# Designing a minibinder against TonB

The target is the energy transducer TonB from Betaproteobacteria.

Target sequence: MPAQTRAPAVVAEAAPQTVPAVAATASVAPAEAAPPVRPQGDVLAAYRQHLTELFARGYEYPRIAALRGWEGEVRLRLKVARRGNLLGIALDRSSGFDVLDQHAQSLLSSYGDLPPLPEALEASEIQVIVPINYKLRKTT

Starting binder sequence: SRKLEILEEIMDIYDRELSKHIPEESRNRIMSEHLSRLMQMSERELERYYRNLLRIYRSGDFRRFVEFAAEFSRREGNEEYAEELMAALQ

Predicted complex (target, then binder):
Amino acid sequence: MPAQTRAPAVVAEAAPQTVPAVAATASVAPAEAAPPVRPQGDVLAAYRQHLTELFARGYEYPRIAALRGWEGEVRLRLKVARRGNLLGIALDRSSGFDVLDQHAQSLLSSYGDLPPLPEALEASEIQVIVPINYKLRKTT
Amino acid sequence: SRKLEILEEIMDIYDRELSKHIPEESRNRIMSEHLSRLMQMSERELERYYRNLLRIYRSGDFRRFVEFAAEFSRREGNEEYAEELMAALQ
């Protein structure tokens, strides 16, 4: 009688078609350790990096800030629900320029739904800090 | 646009008036805060603000200019910036 071990924490699909309590029939899977459990900090860091890359795409630089040469990094604290709903935005660290800070908050508020939290992440909602860099290209 | 042109003129006046008395970093922070609030005004309100500012600027009265700018910061809830502006009078 084969012993079967499952790691239900590893659910890759939203639709649970499976689950017959069990499987199969007659099989012999190797006795395996449970699938590697990723530390929650690593999963969260990957999600944060994904958001950072998503927001690094072209955004419209505030015109007068560009004319004045104002640059900086805005760090925003986001509260995100399991399905990607943005529950809140707060300024975690100012760029030093209110116009850039306000622009970053408006950009994220207008973005719409974010990617869902990874299934490996246990929390139903999280807070992450995401940087938005305002850097003018060198010209001449 | 007309609103953007007015905003640029206002920022130029601020830069000219404050550059002799306030370090660049502080000046830029204050200017950025005022810009973010002024951008939220209707065009009519912004024109009125600009007309008052220009009158004060043309008078050459730096104290009056600082008081006008500080009042705006305070009205917008930025007491720290208002105090920083008023400190320029010393």

All structures and binding effects here are model predictions, and experiments might show something different.

1. What does p.Glu8Ser + p.Gln40Leu do to the starting binder? The variant ranks worse. It shortens an acidic side chain in helix 1 and makes a polar one in helix 2 hydrophobic. Neither design settles into a reliable pose on the target, so contacts cannot explain the difference. The starting sequence remains the baseline.

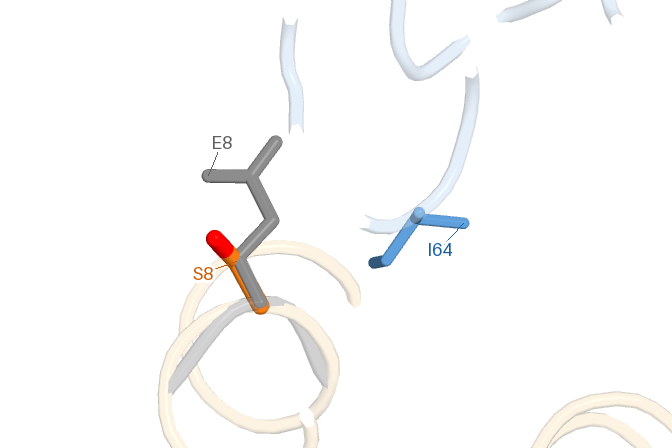
The p.Glu8Ser site near target Ile64, with the old binder laid onto the new pose, the old side chain in gray, the new one in orange and the target in blue. Only one of the repeated predictions is pictured each time, with dashes for its possible hydrogen bonds; the text goes by what most predictions agree on, which may be fewer bonds.

2. How does p.Glu33Phe + p.Leu54Arg fare? Predicted binding is far stronger. The binder now has a defined pose, with Phe33 in helix 2 resting against target Asp98, while Arg54 in helix 3 makes no lasting contact with TonB. Removing a negative charge beside Asp98 plausibly relieves repulsion, though Arg54 could contribute indirectly. Both mutations are carried into the new baseline.

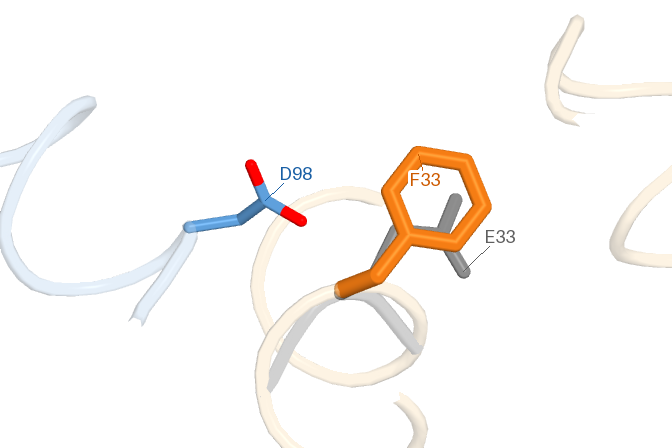
The p.Glu33Phe site beside target Asp98.

3. What comes of p.Leu7Gly + p.Met31Phe? The variant ranks far worse, and its pose becomes uncertain. In the baseline, Leu7 only grazes target Ile64, while Met31 lies against target Arg68 and Trp70. A rigid ring may not fit where flexible methionine does, and glycine may loosen helix 1. Either could be responsible, and neither is kept.

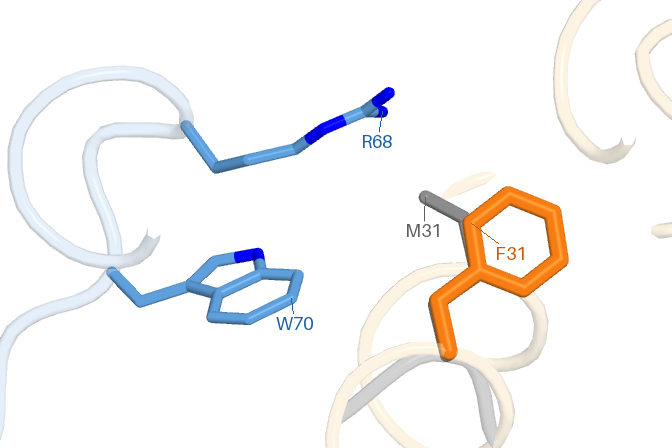
The p.Met31Phe site with target Arg68 and Trp70.

4. What is the effect of p.Leu4Asp? The predicted effect is positive. Leu4, near the start of helix 1, touched target Arg63 and Ile64. Asp4 touches only Arg63, and the binder's Leu7 now settles against Ile64. No salt bridge appears for Asp4, but a negative charge probably suits both the nearby arginine and the beginning of a helix. This variant becomes the baseline.

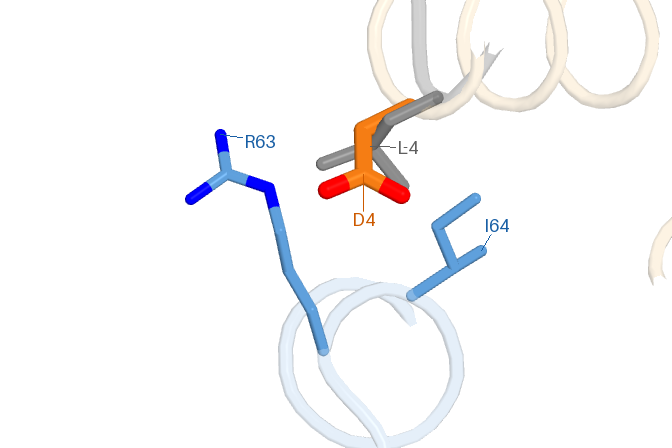
The p.Leu4Asp site with target Arg63 and Ile64.

5. How does helix 1 respond to p.Leu7Trp + p.Glu8Pro? Predicted binding is much weaker. Leu7 sat against target Ile64, and Glu8 formed a salt bridge with target Arg63 while touching Ile64 and Leu67. Neither replacement holds a contact. The binder's Asp12 and Asp15 also lose contacts with target Arg68, and its Asn28 loses a hydrogen bond to target Trp70, although its Gln40 gains contact with target Gln102. Proline may distort the helix, and tryptophan's bulk could add to the disruption. The baseline stays.

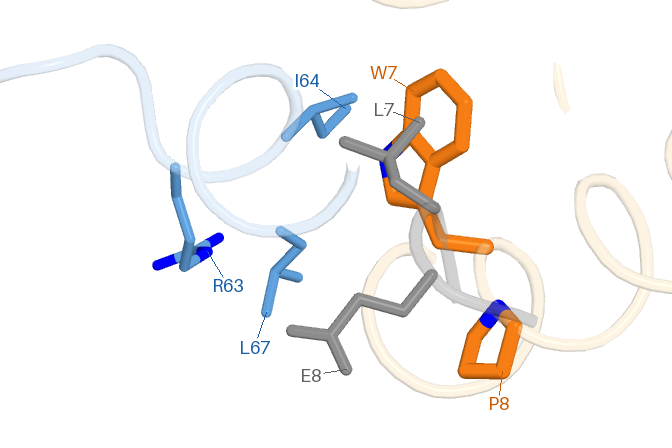
The p.Leu7Trp and p.Glu8Pro sites with target Arg63, Ile64 and Leu67.

6. What happens with p.Asp15Leu + p.Asn28Phe? The result ranks far below the baseline. Asp15 in helix 1 formed a salt bridge with target Arg68, which Leu15 merely brushes. In helix 2, Phe28 still lies against target Trp70 but cannot make the hydrogen bond that Asn28 did. The binder's Leu7, Glu8 and Met31 lose packing too. Polar partners seem to suit this patch better than hydrophobic bulk, though the two effects cannot be separated. Both mutations are dropped.

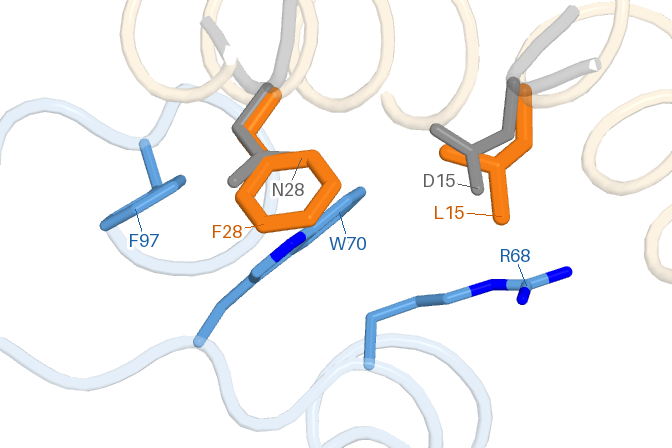
The p.Asp15Leu and p.Asn28Phe sites with target Arg68, Trp70 and Phe97.

7. What does p.Leu7Asp change? Predicted binding is about the same. Asp7 hardly reaches target Ile64, where Leu7 was in close contact, but the binder's Leu35 picks up target Trp70 and its Gln40 picks up target Gln102. These gains may offset the loss, and position 7 appears not to require a hydrophobic side chain. The baseline keeps Leu7.

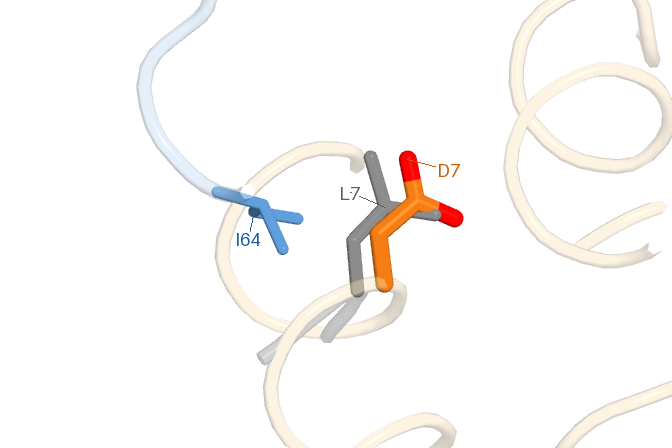
The p.Leu7Asp site beside target Ile64.

8. Where does p.Arg29Asn + p.Phe33Met rank? It ranks worse. Position 29 skims target Gly96 with either side chain, and Met33 meets target Asp98 as Phe33 did. Nearby, the binder's Asn28 gains contact with target Phe97, but its Ser32 loses a hydrogen bond to the backbone of target Val99. A small shift of helix 2 could explain the cost, with either mutation as the cause. The baseline is unchanged.

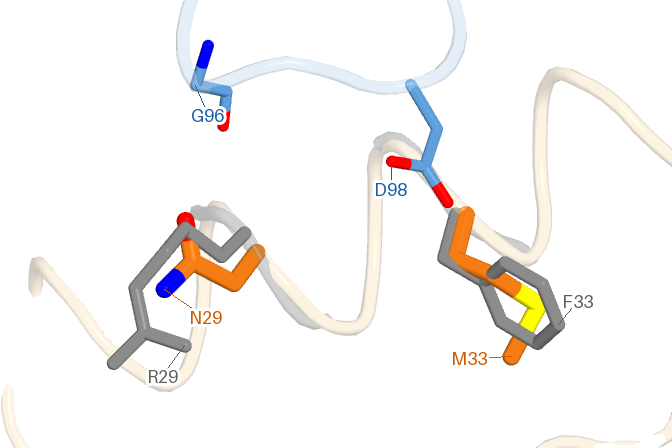
The p.Arg29Asn and p.Phe33Met sites with target Gly96 and Asp98.

9. How does p.Ser32Ala + p.Leu35Ile compare? The predicted effect is negative. Ala32 still nestles against target Trp70 and Phe97, but it lacks the hydroxyl with which Ser32 bonded to the backbone of target Asp98 and Val99. Ile35 keeps leucine's contacts with target Ile64 and Val99. In helix 1, Met11 gains contact with target Arg68, while Asp12 loses its salt bridge there and Leu7 and Glu8 come away from Ile64. The missing hydroxyl is a likely cause, though isoleucine's different branching may also matter. Neither mutation is retained.

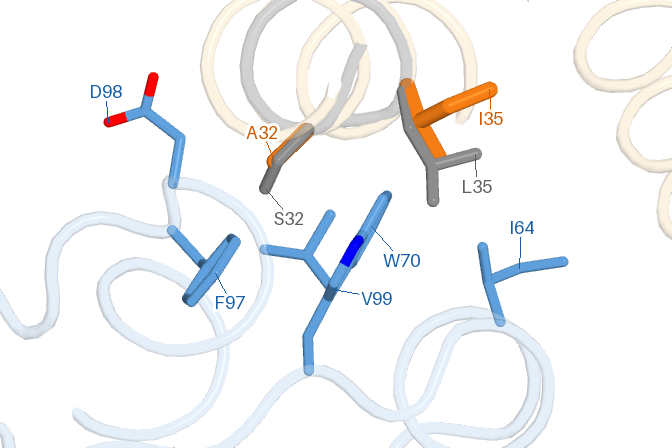
The p.Ser32Ala and p.Leu35Ile sites with target Ile64, Trp70, Phe97, Asp98 and Val99, with the old binder laid onto the new pose.

10. What about p.Tyr81Phe? The ranking is essentially unchanged. This helix 5 position only brushes target Asp98, with or without its hydroxyl, which therefore seems to add little. The binder's Gln40 moves against target Gln102 with no evident benefit, and Tyr81 stays.

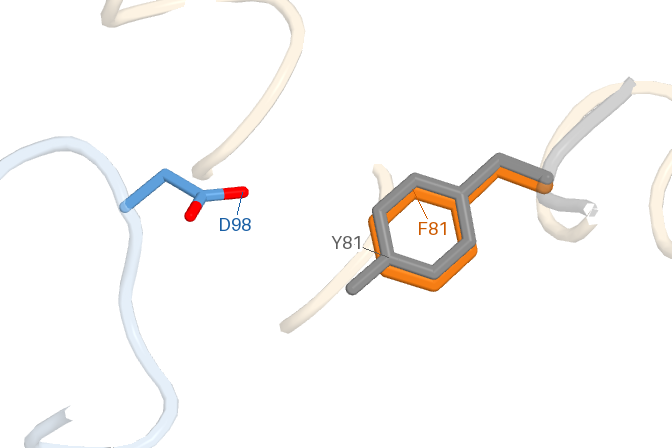
The p.Tyr81Phe site near target Asp98.

11. What follows from p.Leu7Val + p.Arg37Glu? Predicted binding is weaker. Val7 keeps the contact with target Ile64, but the binder's neighboring Glu8 loses target Leu67. In helix 2, Glu37 gives up the faint contact of Arg37 with target Gln102. Valine is less favorable in a helix, and the charge reversal may be unwelcome near target Asp98, but the contacts do not single out a cause. The baseline holds.

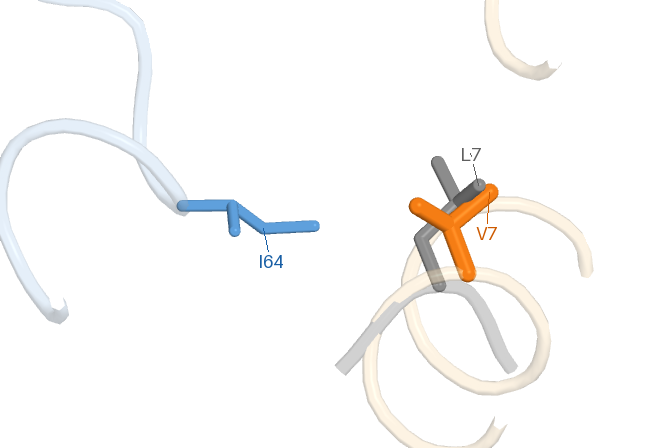
The p.Leu7Val site beside target Ile64.

12. What does p.Glu8Asn do? The predicted effect is roughly neutral. Glu8's salt bridge to target Arg63 disappears, and its packing with Ile64 and Leu67 gives way to light contact with those residues and Arg68. The contacts do not show why this costs so little, but that salt bridge appears dispensable. Glu8 remains in the baseline.

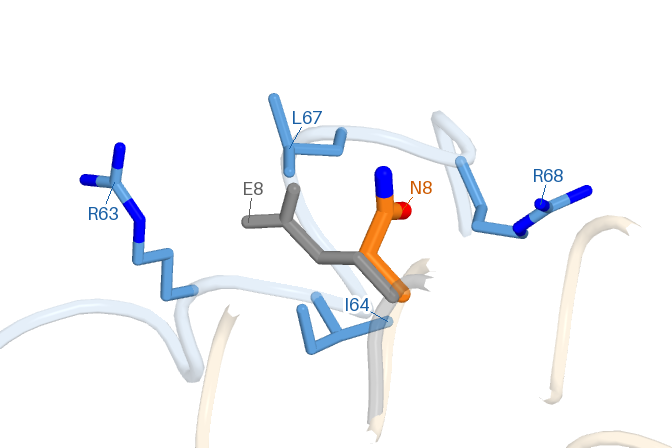
The p.Glu8Asn site with target Arg63, Ile64, Leu67 and Arg68.

13. How does p.Arg37Tyr turn out? It ranks below the baseline. Arg37 just reached target Gln102, whereas Tyr37 finds no steady partner, and the binder's adjacent Ser36 loses contact with target Val99. The bulky ring may disturb how this stretch of helix 2 sits on the target. The mutation is set aside.

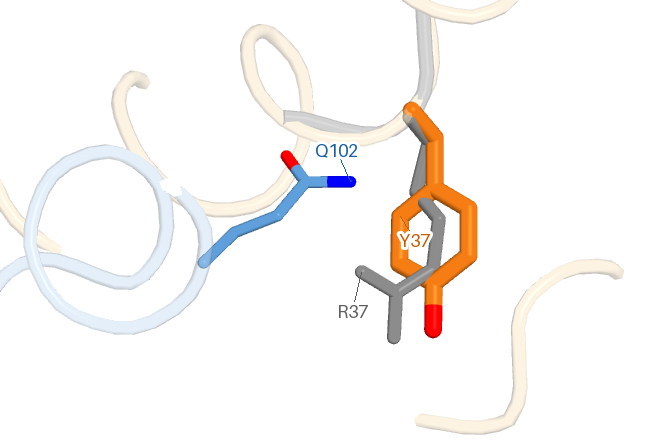
The p.Arg37Tyr site near target Gln102.

14. What does p.Gln40Leu do on its own? Predicted binding hardly changes. Glutamine and leucine both make only glancing contact with target Gln102. The binder's Ser36 gains a backbone hydrogen bond to Gln102, without a better ranking. Position 40 seems too peripheral for added hydrophobicity to help, and the baseline keeps glutamine.

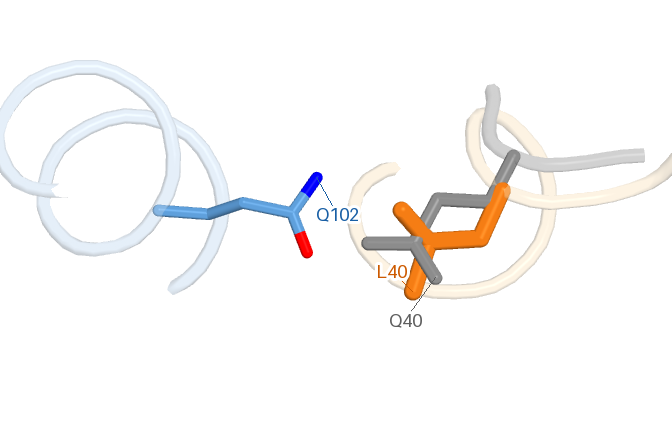
The p.Gln40Leu site near target Gln102.

15. What is the outcome of p.Glu8Ala + p.Leu35Pro? The predicted effect is strongly negative, and no dependable pose remains. Glu8 had engaged target Arg63, Ile64 and Leu67, and Leu35 had covered the hydrophobic target residues Ile64 and Val99. Since position 8 tolerated asparagine, proline is the likelier cause: it removes leucine's reach and interrupts the backbone hydrogen bonding of helix 2. The pair is not carried forward.

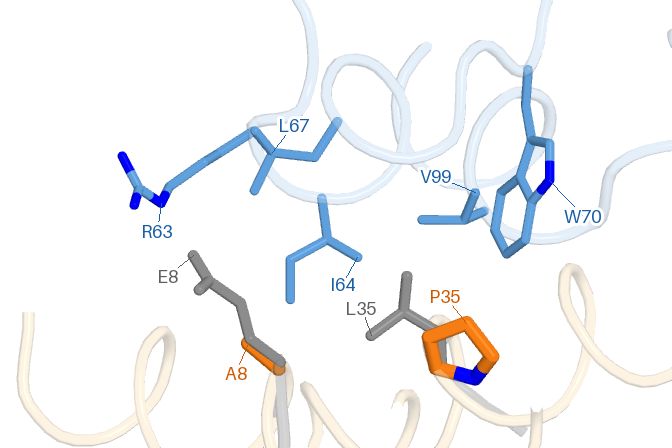
The p.Glu8Ala and p.Leu35Pro sites with target Arg63, Ile64, Leu67, Trp70 and Val99, with the variant laid onto the earlier design's pose.

16. How does helix 2 take p.Ser32Gln + p.Gln40Asn? The variant ranks much worse and cannot be placed reliably on TonB. Ser32 fitted against target Trp70 and Phe97 while bonding to the backbone of Asp98 and Val99, and glutamine is probably too long for that space. Gln40 only skimmed target Gln102 and could be swapped for leucine, so suspicion falls mainly on position 32. The baseline stands.

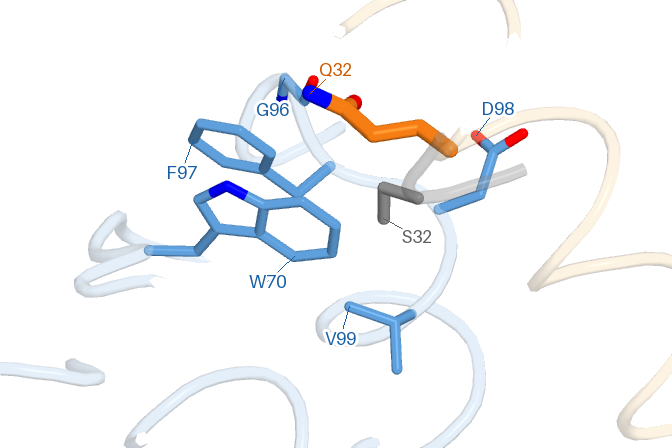
The p.Ser32Gln site with target Trp70, Gly96, Phe97, Asp98 and Val99.

17. What happens with p.Arg37Ser? It ranks about level with the baseline. Ser37 loses the marginal contact with target Gln102, and the other contacts hold. Neither that contact nor the positive charge seems necessary, which suggests that tyrosine's cost came from what it added. Arg37 is retained.

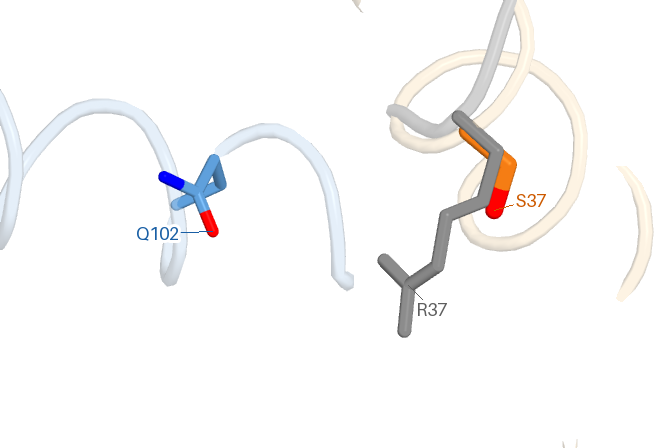
The p.Arg37Ser site near target Gln102.

18. What does p.Asp15Glu + p.Phe33Glu bring? Predicted binding is far weaker. Glu15 preserves the salt bridge with target Arg68, though without Asp15's packing. Glu33 still touches target Asp98, but now places one negative charge beside another. Repulsion is the likelier explanation, and it fits the large gain in variant 2, where this glutamate was removed. Neither comparison changes position 33 alone, however. The baseline is kept.

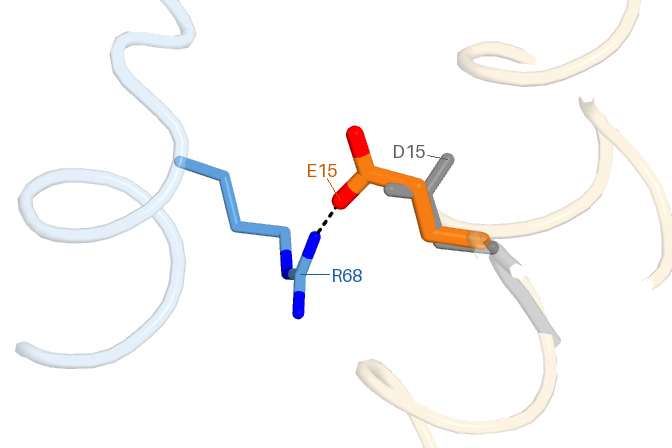
The p.Asp15Glu site beside target Arg68.

The best design overall is variant 4, which carries p.Leu4Asp + p.Glu33Phe + p.Leu54Arg. It ranks far better than the starting binder and has a confidently predicted interface.

Final binder sequence: SRKDEILEEIMDIYDRELSKHIPEESRNRIMSFHLSRLMQMSERELERYYRNLRRIYRSGDFRRFVEFAAEFSRREGNEEYAEELMAALQ

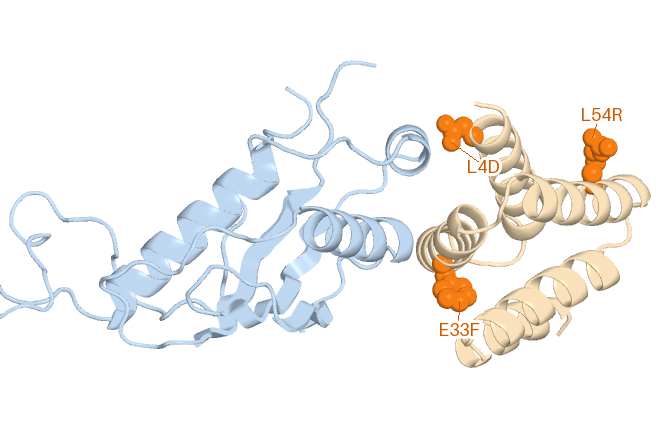
The final complex, with the target in pale blue, the binder in pale orange and the side chains that differ from the start as orange spheres.

So what does TonB want from a binder? The predictions favor two intact helices, the first presenting acidic side chains to the target's arginines. The binder's Asp4 sits against target Arg63 and is the one mutation that improves the ranking when tested alone. Its Asp12 and Asp15 form salt bridges with target Arg68. Leu7 and Glu8 add contacts around target Ile64, but accept aspartate and asparagine respectively.

On the binder's second helix, the predictions favor a close fit. Asn28 supplies a hydrogen bond to target Trp70, and flexible Met31 lies against Trp70 and Arg68. Position 32 appears to need serine's small size and hydroxyl to reach the backbone of target Asp98 and Val99. Leu35 provides hydrophobic cover for target Ile64 and Val99, Ser36 rests against Asp98 and Val99, and position 33 does best with uncharged phenylalanine beside Asp98. Most of these preferences are inferred from paired mutations, so they are less certain individually.

The predictions argue against a negative charge at binder position 33, proline in either contact helix, a long side chain at 32, and aromatic rings at 28, 31 or 37. The peripheral positions 37, 40 and 81 tolerate serine, leucine and phenylalanine respectively, with no predicted gain in binding.